The starting design is a 63-residue minibinder that lays two helices and their connecting loop against a Bacillus polymerase nucleotidyl transferase domain-containing protein.

Target sequence: MYNMLKRQYNSIIQEVIRINEEVQRELNLLVQKICETVSSVQKIILFGSHAYGTPNEDSDFDLCIVVNGVGARKREVINRINWGIYDVMETPVDILVYGPEEFQERANRNVTMEHKIALEGKVLYEKY

Starting binder: MSEETRKEIIKILEYLLREVKKMRFPIVQNQNPSPEQEELFDILDEIQKILHFLIDELKEMEQ

The two are predicted to dock like this:
Amino acid sequence: MYNMLKRQYNSIIQEVIRINEEVQRELNLLVQKICETVSSVQKIILFGSHAYGTPNEDSDFDLCIVVNGVGARKREVINRINWGIYDVMETPVDILVYGPEEFQERANRNVTMEHKIALEGKVLYEKY
Amino acid sequence: MSEETRKEIIKILEYLLREVKKMRFPIVQNQNPSPEQEELFDILDEIQKILHFLIDELKEMEQ
């Protein structure tokens, strides 16, 4: 019984490792495509269940993308990114776009999603 | 708040988040949205951020 429980535990751990490697491959490809599509991207931050939660196979990737010069055109930038990643996207991707000053202002408030993203998010890309 | 109540609220908020994403997506994909659709996008974008925050906070209360 002990050896059977240990094998079940080890099997679960190996599956978690394999899933994490697949997630990292998908994220690396997404980052590459996003930066190719929008050259003014300054930072890409993974948040939500894949960054600090307990993701399952139905979990979306949640990406916070900080873009220079976005102004009031967030929707248009998201549209361009969605088209750019279409051919490589395997897991559904939820995209939020910010200007750098906008993101910092919201992150400086204690009770915001952006505050949590700034403290606990996983930075996937940062320019320079 | 009970663990049962917390989990039910999370389910409700996750449902709302999915519905907000469904409403937001067609507007994002529209190449020439109306002024009303642009305004709706801004509202949905903000609601989505609020829902993400609430879900994350409730999940962190896990004890």

The first helix pairs K21 and R24 with target aspartates, while binder V28, P33, E38 and F41 surround target R75. On the second helix, K49, H52 and F53 gather around target M113. All structures and binding effects here are computed, not measured. Each variant is compared with its parent, the best design so far.

## F41W

Binder F41 rests against target R75 and I78. Is F41W a downgrade from the parent?

Yes, a predicted downgrade. No reliable bound arrangement emerges, so contacts cannot explain it, though tryptophan may be too bulky here.

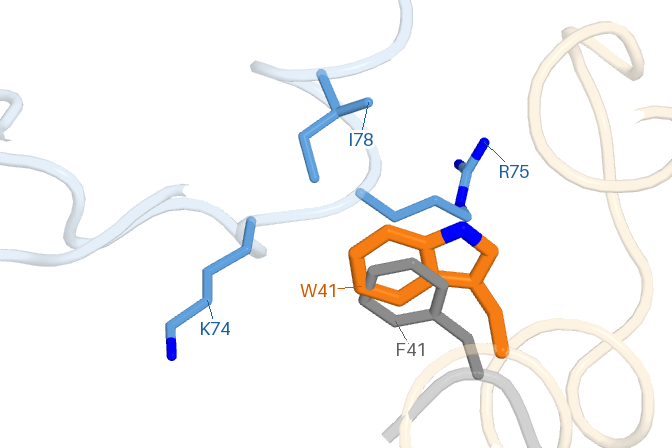
F41W, with the old side chain gray, the new one orange, and target K74, R75 and I78 blue. Dashes in these pictures mark polar contacts in a single prediction; some don't hold up in repeat predictions, and the text doesn't count them.

## Q48L

Binder Q48 hydrogen-bonds to target D94. How does Q48L compare with the parent?

It is predicted to bind far better and becomes the parent. Leucine meets target L96, and binder K21 gains a salt bridge to target D62. Pairing two nonpolar side chains plausibly repays the lost hydrogen bond.

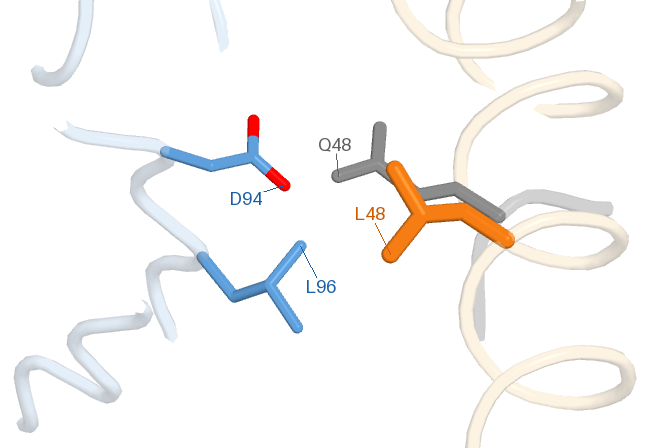
Q48L beside target D94 and L96.

## K49L

Binder K49 lies against target Y98 and M113, near the target's positive K74 and R106. Keep or toss K49L?

Toss; predicted binding worsens. Leucine touches target L96, M113 and E114 but leaves Y98. Lysine's fit may matter more than relieving charge repulsion.

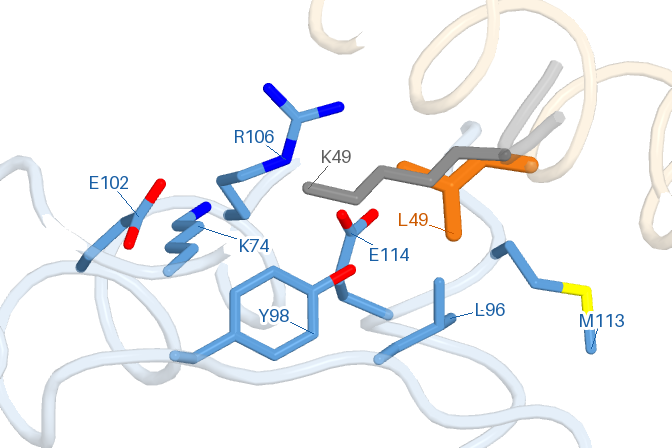
K49L among target L96, Y98, M113 and E114.

## E60R

Binder E60 forms a salt bridge with target K116 but sits near negative target E120. Should E60R count as a downgrade?

No, it is modelled as a lateral move, and the parent stays. Arginine finds no lasting partner, and binder K21 loses its bridge to target D94. Neither lost bridge appears essential.

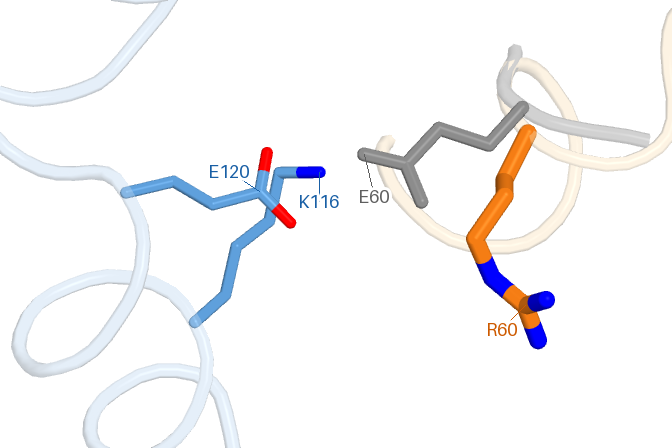
E60R with target K116 and E120.

## K49W

Binder K49 leans on target Y98 and M113. How does K49W affect binding?

It is expected to fall far short of the parent. The complex is too uncertain for its contacts to be read; the rigid rings may not fit where flexible lysine does.

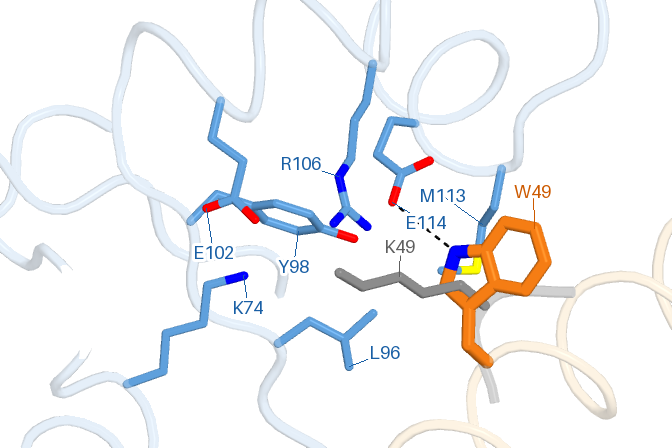
K49W near target Y98, R106 and M113.

## V28M

Binder V28 nestles against target I78 and N79, its backbone hydrogen-bonding to target R75 and N79. Is V28M worth keeping?

No; predicted binding worsens sharply. Methionine touches target I78 and N82, but the backbone bond to R75 disappears, as does binder Q29's bond to target N82. The longer chain may disturb this polar network.

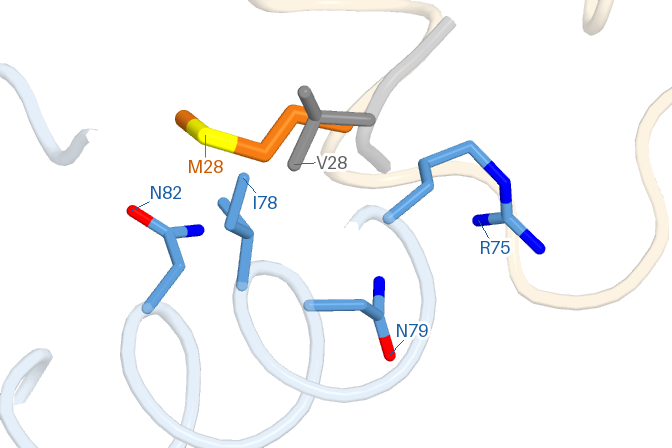
V28M with target R75, I78, N79 and N82.

## D56F

Binder D56 sits against target K116. Is D56F a step down?

No, the prediction is essentially level, and D56 stays. Phenylalanine spreads across target Y52, K116 and E120, but binder L48 leaves target L96 and binder K49 leaves target M113. Gains and losses may cancel.

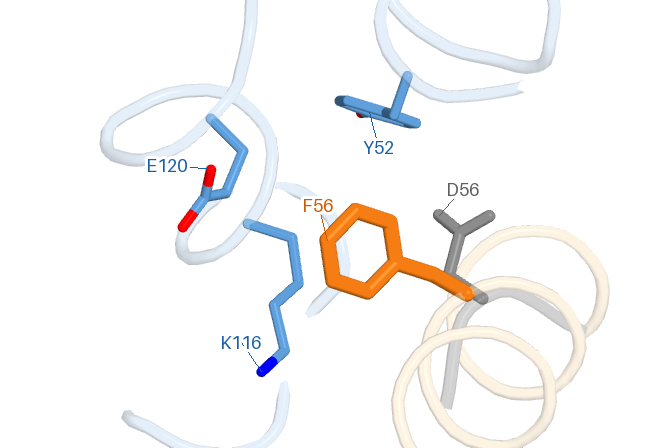
D56F beside target Y52, K116 and E120.

## V28N

Binder V28 offers target I78 and N79 a small, branched side chain. How does V28N measure up?

It is predicted to underperform the parent by a wide margin. Asparagine retains target I78 and the backbone bond to N79. As with methionine, however, the backbone bond to target R75 and binder Q29's bond to target N82 vanish unreplaced, a likely cause.

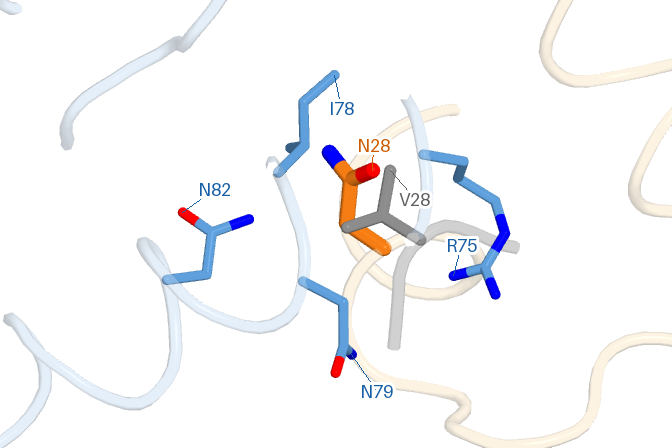
V28N among target R75, I78, N79 and N82.

## F41Y

The ring of binder F41 covers target R75 and I78. Keep or toss F41Y?

Toss; modelled binding is far worse. Tyrosine holds only target R75, while binder V28 and Q29 lose hydrogen bonds to target R75 and N82, respectively. Together with tryptophan, this suggests little tolerance for enlarging phenylalanine.

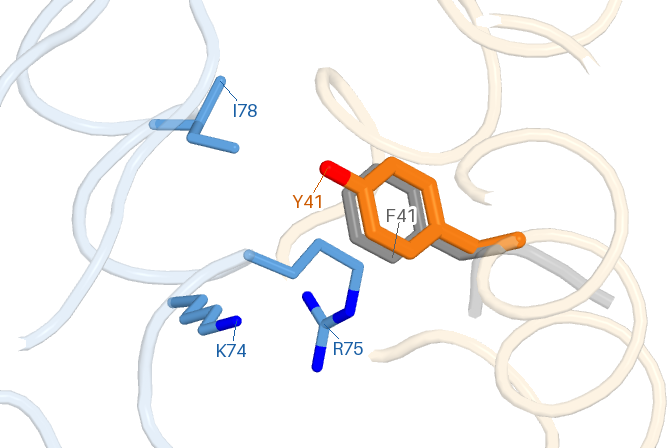
F41Y near target K74, R75 and I78.

## V28S

Binder V28 contacts target I78 and N79 and bonds to target R75 through its backbone. Would V28S be a downgrade?

No, it is a computed tie, and valine stays. Serine also gives up the R75 bond, but takes over hydrogen bonding to target N82 from binder Q29, whose backbone now bonds to target N79 and W83. These replacements may supply what methionine and asparagine lack.

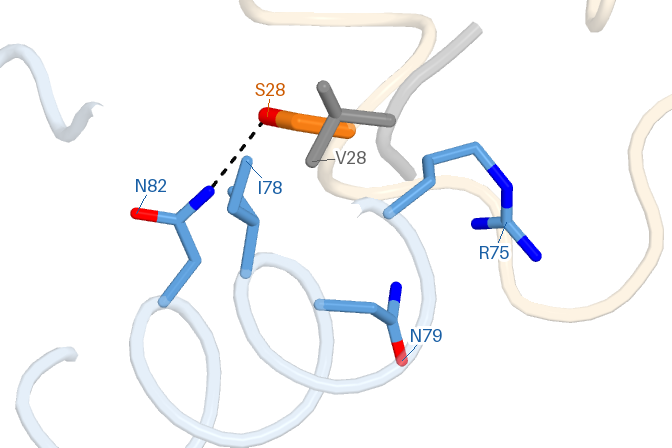
V28S with target R75, I78, N79 and N82.

## K49M

Binder K49 runs alongside target Y98 and M113. How does K49M fare against the parent?

It is expected to bind less well. Methionine reaches target F47, L96, M113 and E114 but, like leucine, abandons Y98. Broader nonpolar contact apparently cannot replace lysine in this parent.

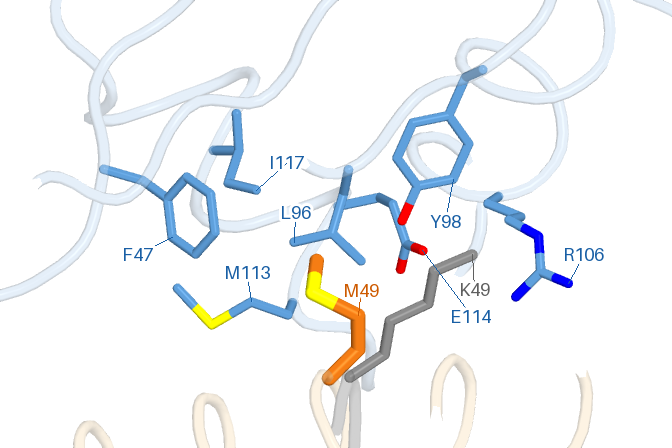
K49M among target F47, L96, Y98, M113 and E114.

## D45T

Binder D45 only grazes target K74 and L96. Keep or toss D45T?

Keep; predicted binding improves, making Q48L+D45T the parent. Threonine merely brushes target L96. Binder I27 gains a backbone bond to target R75, and binder Q29 settles against target N82, while binder F41 leaves target I78 and binder K21 and E46 lose bridges to target D94 and R106. These mixed changes offer no clear explanation, though removing a charge beside nonpolar L96 may help.

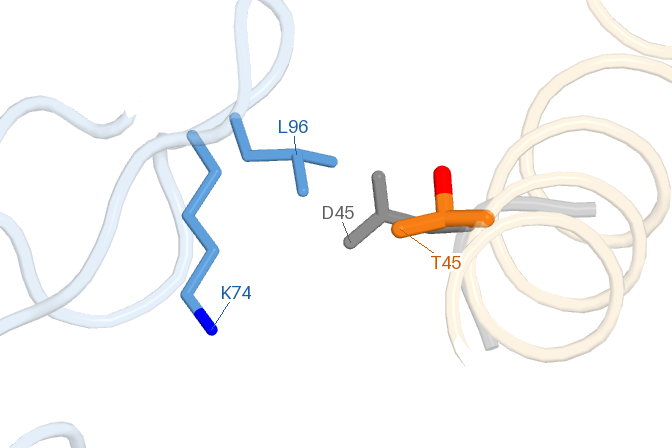
D45T beside target K74 and L96.

## K49L alongside T45

Binder K49 now forms a salt bridge with target E114 while still touching Y98 and M113. Is K49L a downgrade from this parent?

No, it is predicted to be a sideways move, and lysine stays. Leucine contacts target M113 and E114. Binder F41 and E46 regain target I78 and R106, perhaps offsetting the losses, which include binder L48's contact with target L96. A substitution's cost can depend on its neighbors.

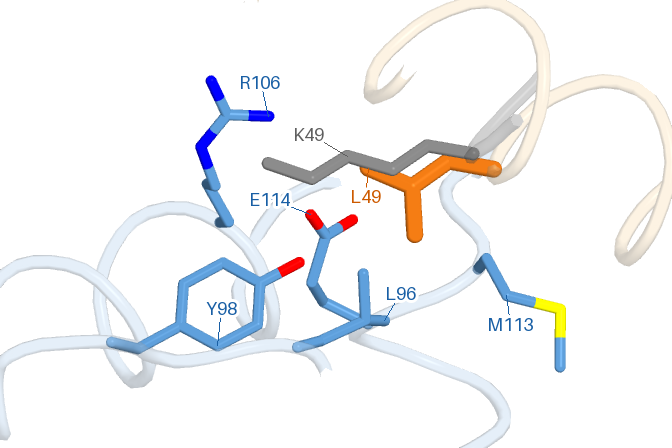
K49L with target Y98, R106, M113 and E114.

## I27Y

The backbone of binder I27 hydrogen-bonds to target R75. What does I27Y do to binding?

It is predicted to weaken it. Tyrosine only skims R75, the backbone bond is gone, and binder Q29 parts from target N82. The large ring may shift the end of the first helix.

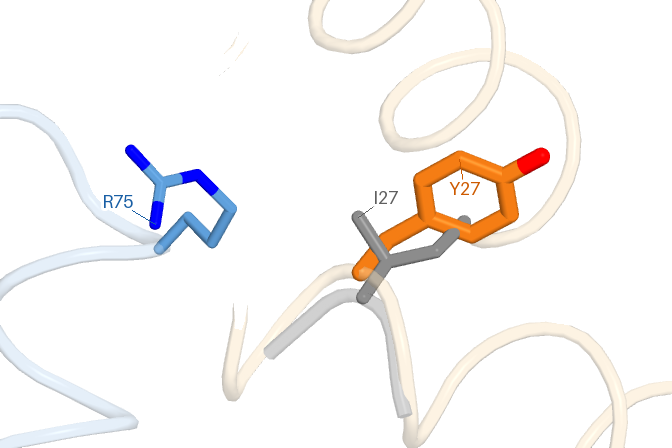
I27Y beside target R75.

## P33V

Binder P33, in the loop, rests on target R75. Keep or toss P33V?

Either; modelled binding hardly changes, and proline is retained. Valine also rests on R75, which trades a backbone bond from binder V28 for one from binder Q31. Another compact nonpolar residue seems sufficient.

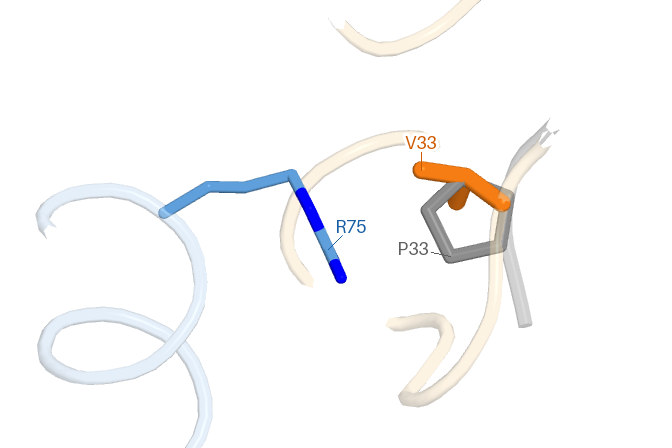
P33V next to target R75.

## Q29V

Binder Q29 touches and hydrogen-bonds to target N82. Should Q29V be considered a downgrade?

No, the two are predicted to be about equal, and glutamine stays. Valine meets target W83 and bonds through its backbone to target N79, plausibly making up for N82.

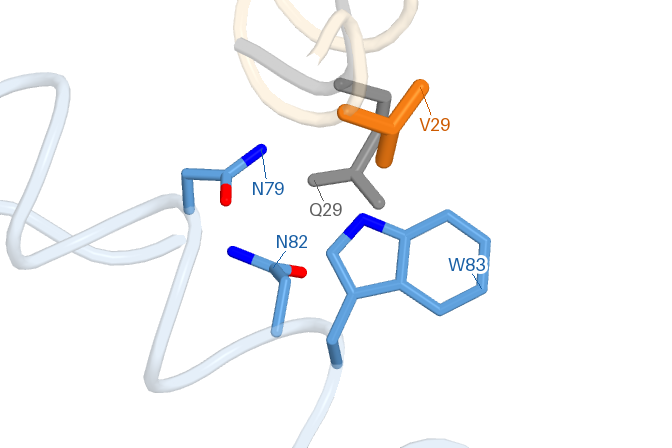
Q29V with target N79, N82 and W83.

## K49I

Binder K49 contacts target Y98 and M113 and pairs with target E114. How does K49I compare?

It is expected to match the parent, which stays. Isoleucine touches target L96 and M113 as binder L48 loses L96. As with leucine in this parent, binder F41 and E46 recover target I78 and R106, which may compensate.

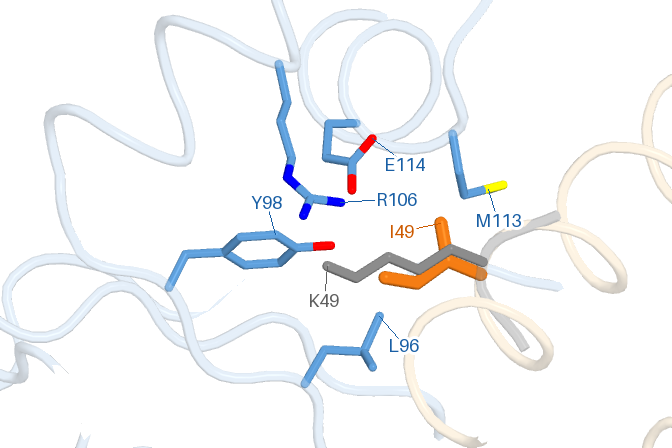
K49I among target L96, Y98, M113 and E114.

## What the predictions favor

The best design is D45T+Q48L, predicted to bind far better than the start, with a confidently modelled interface.

Final binder: MSEETRKEIIKILEYLLREVKKMRFPIVQNQNPSPEQEELFDILTEILKILHFLIDELKEMEQ

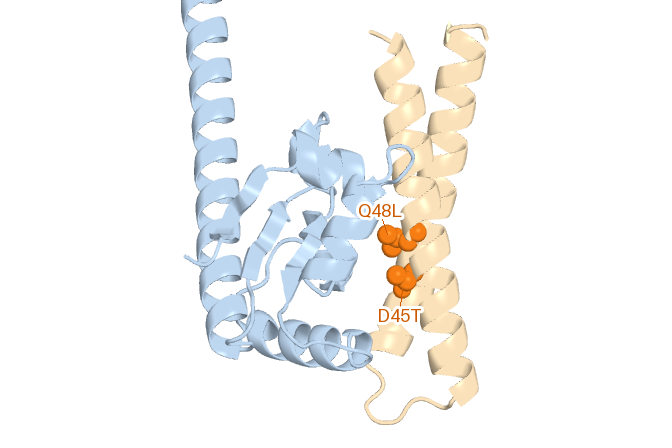
The final complex, with the target pale blue, the binder pale orange, and binder T45 and L48 as orange spheres.

The predictions favor uncharged side chains facing target L96: leucine at binder position 48 above all, and threonine at 45. Binder K21, R24 and E38 supply salt bridges, while binder H52 and F53 cover the patch around target M113, although no variant tests these residues.

Around target R75 through N82, the models prefer phenylalanine at binder position 41, isoleucine at 27, and valine or serine at 28. They disfavor larger rings at 41, tyrosine at 27, and methionine or asparagine at 28. Lysine is the safest choice at binder position 49, where leucine and isoleucine draw level alongside T45, while leucine, methionine and especially tryptophan fall behind alongside D45. Binder positions 29, 33, 56 and 60 tolerate the substitutions tried, with no predicted gain.